The target is the general stress protein CsbD from the Bacteroidota/Chlorobiota group: MVMATEKMNEDWRRIRDQIKDIWDDADFDNKQMKRARGNFTKIVGLIHDKTEEPIEEIRRKMSAIL

The starting binder is an antibody Fv: VH: QVQLVQSGAEVKKPGSSVKVSCKASGGSVSDSIVSWVRQAPGQGLEWMGWIIPIFNSTNYAQKFQGRVIITADESSNTAYMELNSLKSEDTAVYYCAKLDEYDYSRGSDNNVVLKFIWGQGTMVTVSS VL: DIVLTQTPLSLPVSLGDQASISCRSSQSLLDSDGETDLHWYLQKPGQSPKLLIYKVSNRASGVPDRFSGSGSGTDFTLKISRVEAEDLGVYFCSQLDDDMTLTFGAGTKLELK

The site centers on the target's Gly38–Asn39 loop and the helical residues on either side, including Phe40, Thr41 and the basic Lys31, Lys34, Arg35, Arg37 and Lys42. It extends to a hydrophobic patch formed by Met8, Trp12, Ile15 and Leu66. Binder residues are marked VH or VL and numbered sequentially along each chain; unmarked residues belong to the target. All structures and effects described here come from computation, and none from experiment. Each design is built on, and compared with, the best so far, called the incumbent.

Design 1, VH N59Y in CDR-H2, is predicted to be neutral. Neither the starting Fv nor this variant can be placed on the target with confidence, so there are no reliable contacts to compare. The starting Fv remains the incumbent.

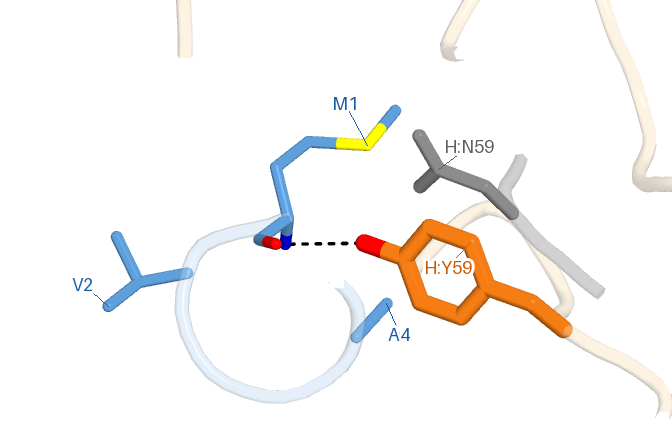
VH N59Y is shown near Met1, Val2 and Ala4, with the old side chain in gray, the new one in orange and target residues in blue. Here and below, any dashes link polar atoms that lie close in one sampled model; a bond that most other predictions lack is treated as absent in the text.

Design 2, VH D31Y in CDR-H1, is expected to enhance affinity. The Fv now has a defined pose, in which VH Tyr31 lies against Phe40 and the two backbones share a hydrogen bond. An aromatic ring plausibly suits this phenylalanine better than a small, charged carboxylate does. The substitution is carried forward.

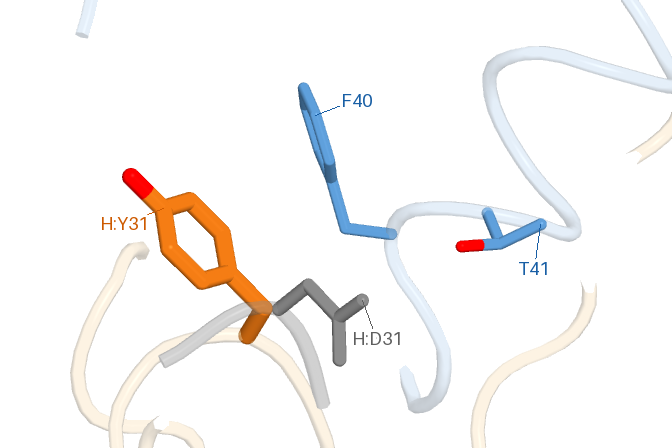
VH D31Y is shown with target Phe40 and Thr41.

In design 3, the CDR-L3 substitution VL M100Y is predicted to be harmless but to bring no gain. The methionine only grazes Arg35 and Gly38, whereas the tyrosine hydrogen-bonds to their backbones and rests against Arg37 and Gly38. Elsewhere, VH Ile54 loses contact with Leu66, VH Leu99 with Asn39 and VH Tyr104 with Gly45, which may cancel the local gains. The incumbent is unchanged.

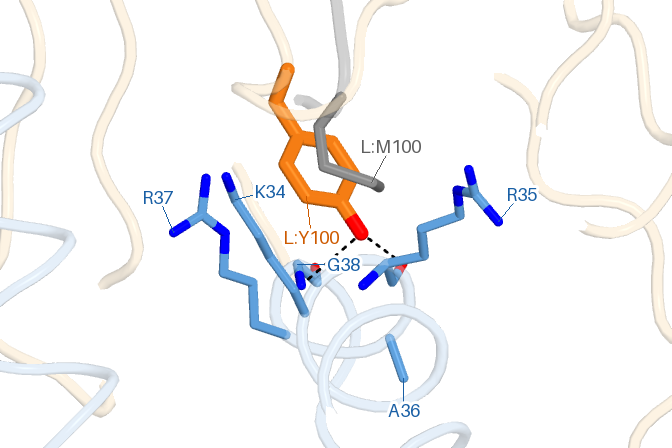
VL M100Y is shown beside the target segment from Lys34 to Gly38.

VL M100F, design 4, is predicted to be beneficial. In place of the methionine's glancing contacts, the phenyl ring packs against Met8, Arg37 and Gly38. The pose shifts: VH Phe55 moves from Leu66 to Met8, VH Tyr31 reaches Thr41 and VH Asn59 meets Ala4. Since tyrosine brings no net gain here, the position seems to favor a ring without a hydroxyl, perhaps because it can settle beside Met8 with no need for a hydrogen-bond partner. This design becomes the incumbent.

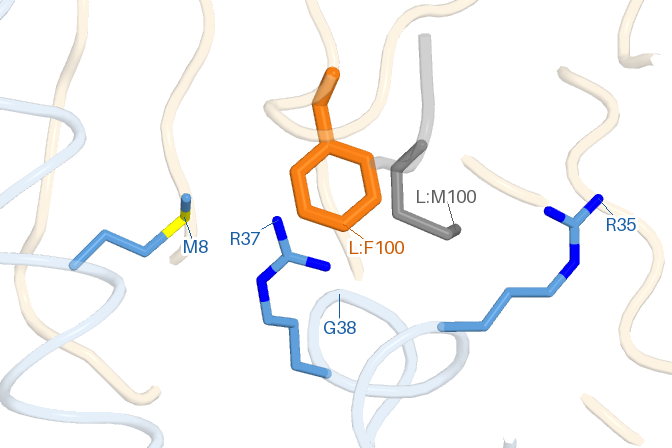
VL M100F is shown with target Met8, Arg35, Arg37 and Gly38.

Design 5 introduces VH T58E into CDR-H2 and is expected to hurt. Threonine and glutamate alike only brush Ala4, so the local contacts do not explain the result. The cost may be indirect, as VH Ile33 comes away from Gly38 and VH Tyr104 stops packing against Thr41. Threonine is retained.

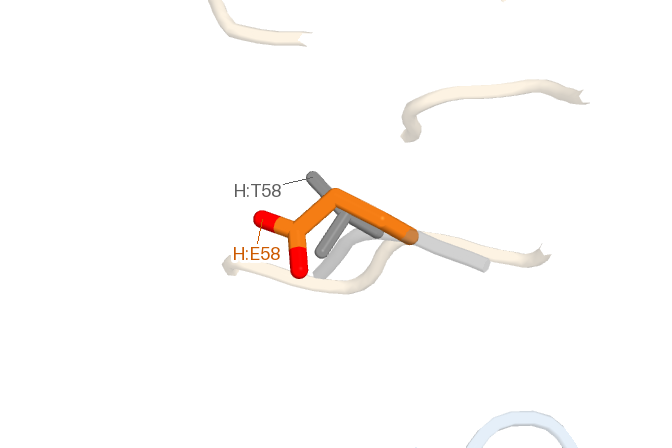
VH T58E is shown with no target residue near enough to draw.

For design 6, VH Y31F, the prediction is reduced affinity. Phenylalanine preserves both the backbone hydrogen bond and the packing with Phe40, but lacks the tyrosine's contact with Thr41. VH Glu101 gains a hydrogen bond to Thr41, while VH Ile33 loses its packing with Gly38. The hydroxyl thus appears useful, possibly through added reach or polarity, although it forms no modelled hydrogen bond to the target. Tyrosine stays.

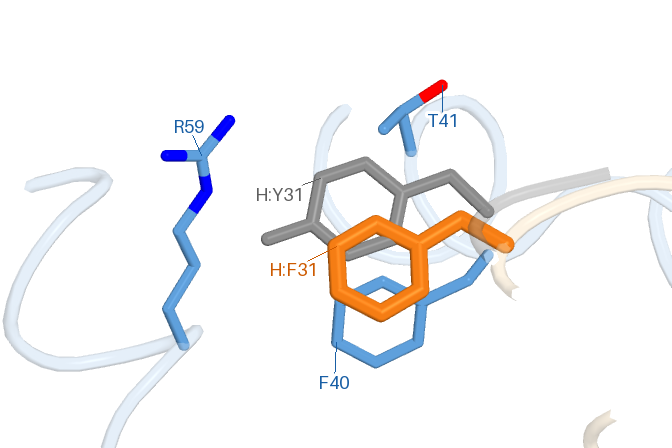
VH Y31F is shown with target Phe40, Thr41 and Arg59.

Design 7, VH D109G in CDR-H3, is predicted to be deleterious. The aspartate's backbone hydrogen-bonds to Lys42, whereas glycine makes no persistent contact. Packing also lapses between VH Ile33 and Gly38, VH Phe55 and Met8, and VH Tyr102 and Gly45. Glycine could in principle form the same backbone bond, so the aspartate side chain may help hold the loop in a suitable shape. The substitution is dropped.

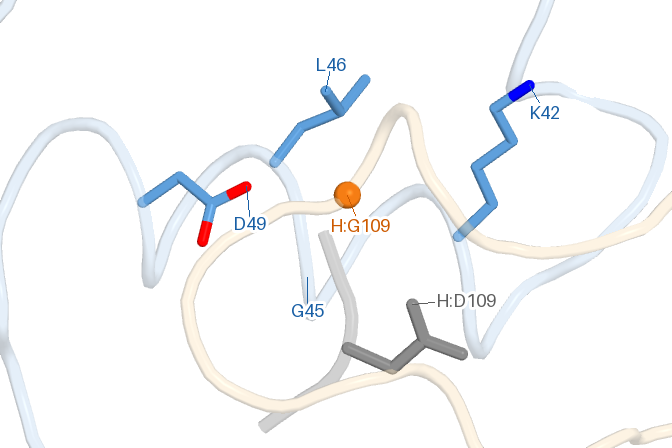
VH D109G is shown with target Lys42, Gly45, Leu46 and Asp49, the old binder being superposed on the new pose.

With VH V112M, also in CDR-H3, design 8 is expected to leave affinity about the same. Valine sits against Arg35, Ala36 and Lys42, and its backbone hydrogen-bonds to Arg35. Methionine keeps only the packing with the two basic side chains, and the VH Ile33 packing with Gly38 is again lost. A new hydrogen bond from VL Ser32 to Lys31 may compensate. The incumbent keeps valine.

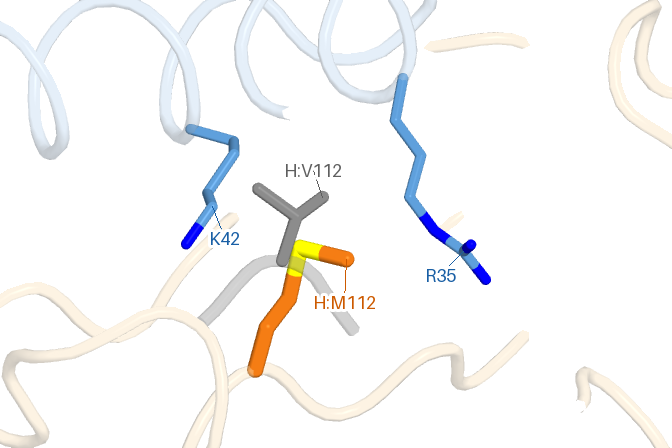
VH V112M is shown with target Arg35 and Lys42, the old binder being overlaid on the new pose.

Design 9, VL D33G in CDR-L1, is predicted to be neutral and is not carried forward. Aspartate rests against Lys31 without forming a salt bridge, and glycine scarcely reaches it, suggesting that this contact contributes little. The packing of VH Ile33 with Gly38 disappears here too, so that loss alone is unlikely to explain the results of designs 5 to 7.

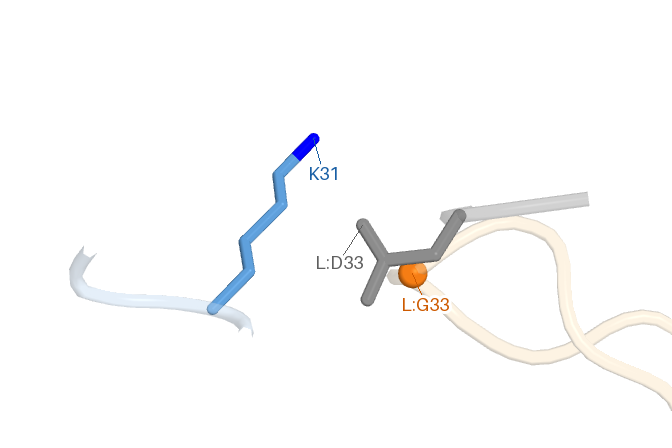
VL D33G is shown with target Lys31.

The CDR-H3 substitution VH Y104L, design 10, is predicted to be harmful. Tyrosine spreads across Thr41, Val44, Gly45, Ile55 and Arg59 and hydrogen-bonds to the Thr41 backbone. The shorter leucine has no polar group and touches only Thr41 and Ile55, while VH Tyr31, VH Ile33 and VH Tyr102 also lose packing. Hydrophobicity alone apparently cannot replace the broad ring and its hydroxyl. The incumbent stands.

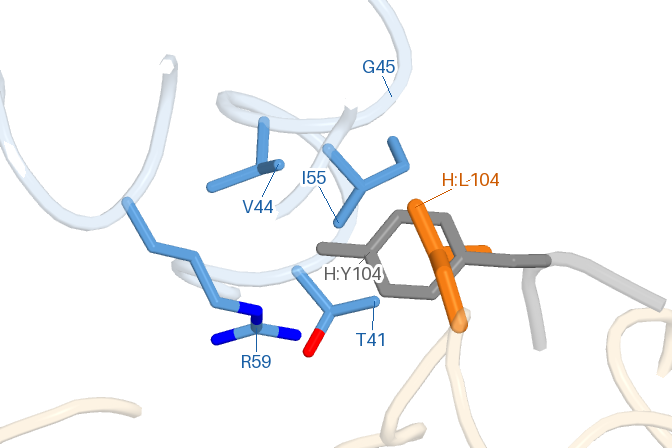
VH Y104L is shown with target Thr41, Val44, Gly45, Ile55 and Arg59.

Design 11, VH R106Y in the same loop, is expected to enhance affinity greatly. Neither residue makes a lasting contact with the target, so direct interactions do not account for the effect. The surroundings rearrange: VH Glu101 hydrogen-bonds to Thr41 and VH Tyr104 meets Lys42. Meanwhile, VH Tyr31 leaves Thr41, and VH Tyr102 gives up its backbone bond to Thr41 and its packing with Lys42. Tyrosine may favor a different loop conformation, or removing a positive charge may ease the approach to a basic site. This design is the new incumbent.

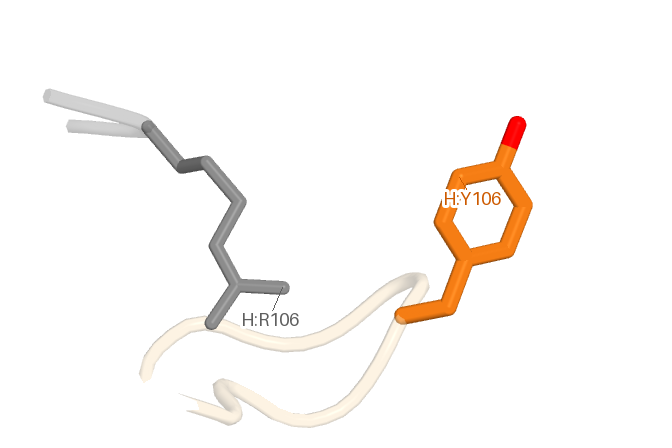
VH R106Y is shown with the old binder superposed on the new pose and no target residue within drawing range.

In design 12, VL D37E in CDR-L1 is expected to reduce affinity. Both acids form a salt bridge with Arg35. With glutamate, however, VH Leu114 loses Arg35, and VL Asp99 loses its packing with Met8 and its hydrogen bond to Asn9, although VH Leu99 gains Gly38. The extra methylene probably preserves the charge pair at the expense of the surrounding fit. Aspartate is kept.

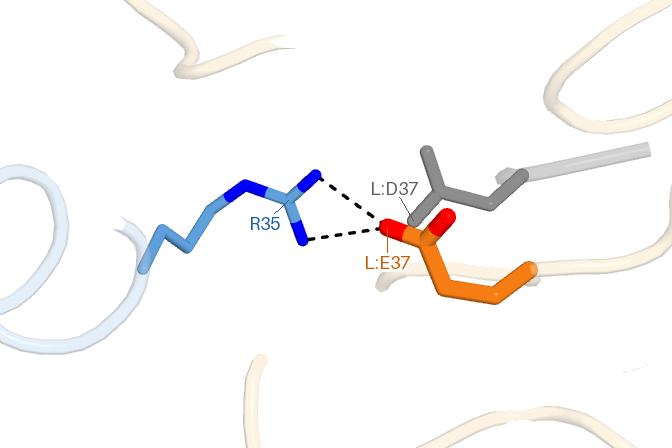
VL D37E is shown with target Arg35.

Design 13, the reversion VH Y31D, is predicted to be strongly deleterious. Aspartate keeps the backbone bond with Phe40 but no longer packs against it. It hydrogen-bonds to Thr41 instead, while VH Glu101 loses its own bond to that residue and VH Leu99 gains contact with Gly38. Together with designs 2 and 6, this suggests that the position needs a ring against Phe40, preferably that of tyrosine, which is retained.

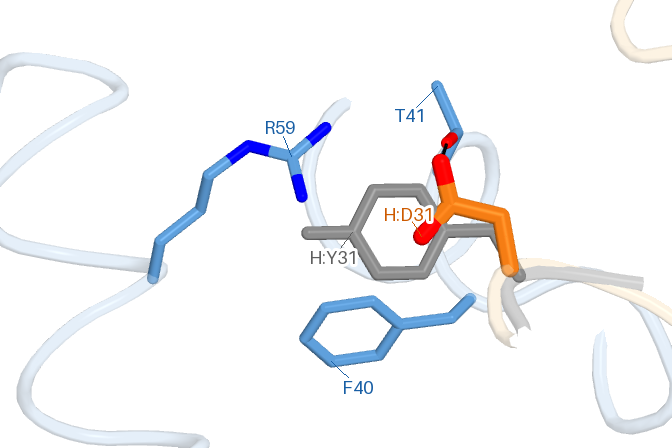
VH Y31D is shown with target Phe40, Thr41 and Arg59.

VH I52Y in CDR-H2, design 14, is expected to hurt. Isoleucine contacts only Met8, while tyrosine also packs against Arg37 and Gly38 and hydrogen-bonds to the backbones of Arg37, Asn39 and Phe40. In CDR-H3, VH Leu99 gains Gly38, but VH Glu101 loses its bond to Thr41, VH Tyr102 its packing there, and VH Val112 its backbone bond to Arg35. The bulkier residue seems to win its contacts by displacing more valuable ones. Isoleucine stays.

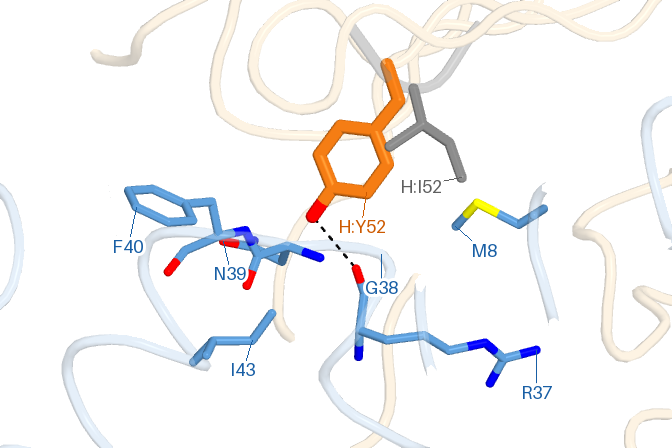
VH I52Y is shown with target Met8, Arg37, Gly38, Asn39, Phe40 and Ile43.

For design 15, VH D109T, a large loss of affinity is predicted. In the incumbent the aspartate's backbone now hydrogen-bonds to Gln32, whereas threonine holds no stable contact. The pose shifts, taking VH Trp50 and VH Ile52 off Met8 and breaking the bond from VH Glu101 to Thr41. New contacts of VH Ile52 with Arg37, VH Phe55 with Ile43 and VH Asn56 with Asp11 evidently do not compensate. As both flexible glycine and branched threonine fare worse, aspartate's charge or its influence on loop shape may matter. The substitution is discarded.

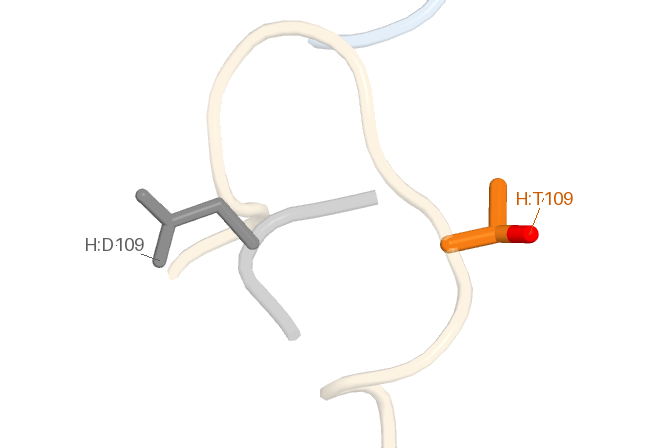
VH D109T is shown with the old binder overlaid on the new pose and no target residue close enough to include.

The best design overall is design 11, which combines VH D31Y/R106Y with VL M100F. It has a confidently modelled interface and is predicted to bind far better than the starting Fv.

Its sequence is: VH: QVQLVQSGAEVKKPGSSVKVSCKASGGSVSYSIVSWVRQAPGQGLEWMGWIIPIFNSTNYAQKFQGRVIITADESSNTAYMELNSLKSEDTAVYYCAKLDEYDYSYGSDNNVVLKFIWGQGTMVTVSS VL: DIVLTQTPLSLPVSLGDQASISCRSSQSLLDSDGETDLHWYLQKPGQSPKLLIYKVSNRASGVPDRFSGSGSGTDFTLKISRVEAEDLGVYFCSQLDDDFTLTFGAGTKLELK

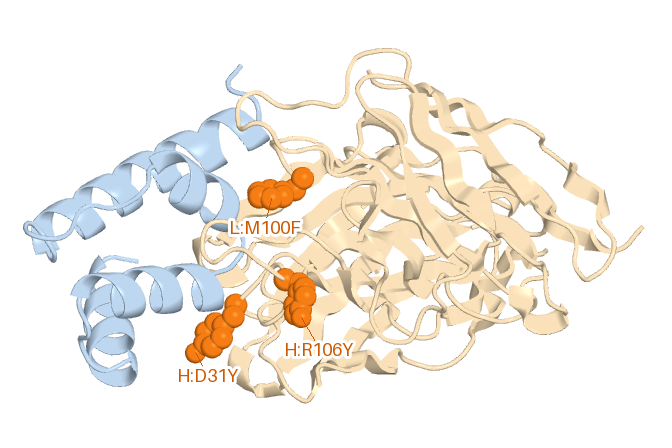
The final complex is shown with the target in pale blue, the binder in pale orange and the side chains of VH D31Y/R106Y and VL M100F as orange spheres.

The predictions favor a binder that flanks the target's Gly38–Asn39 loop with aromatic rings: VH Tyr31 against Phe40, and VL Phe100 against Met8, Arg37 and Gly38. Nonpolar VH Trp50, VH Ile52, VH Ile54 and VH Phe55 cover the hydrophobic patch. Acidic side chains meet the basic helix, with the short VL Asp37 pairing with Arg35, VL Asp98 with Lys34 and Arg37, and VL Asp99 with Arg37. Within these nonpolar and acidic groups, only VH Ile52 and VL Asp37 are tested by substitution. In CDR-H3, the models favor tyrosine at VH 104, tyrosine over arginine at VH 106 and aspartate at VH 109, with VH Glu101 bonded to Thr41. They tolerate VH V112M and VL D33G without gain. They disfavor replacing VH Tyr31, VH Tyr104 or VH Asp109 as tried here, lengthening VL Asp37, placing glutamate at VH 58, and adding bulk at VH 52, where extra local contacts come with losses elsewhere in the interface.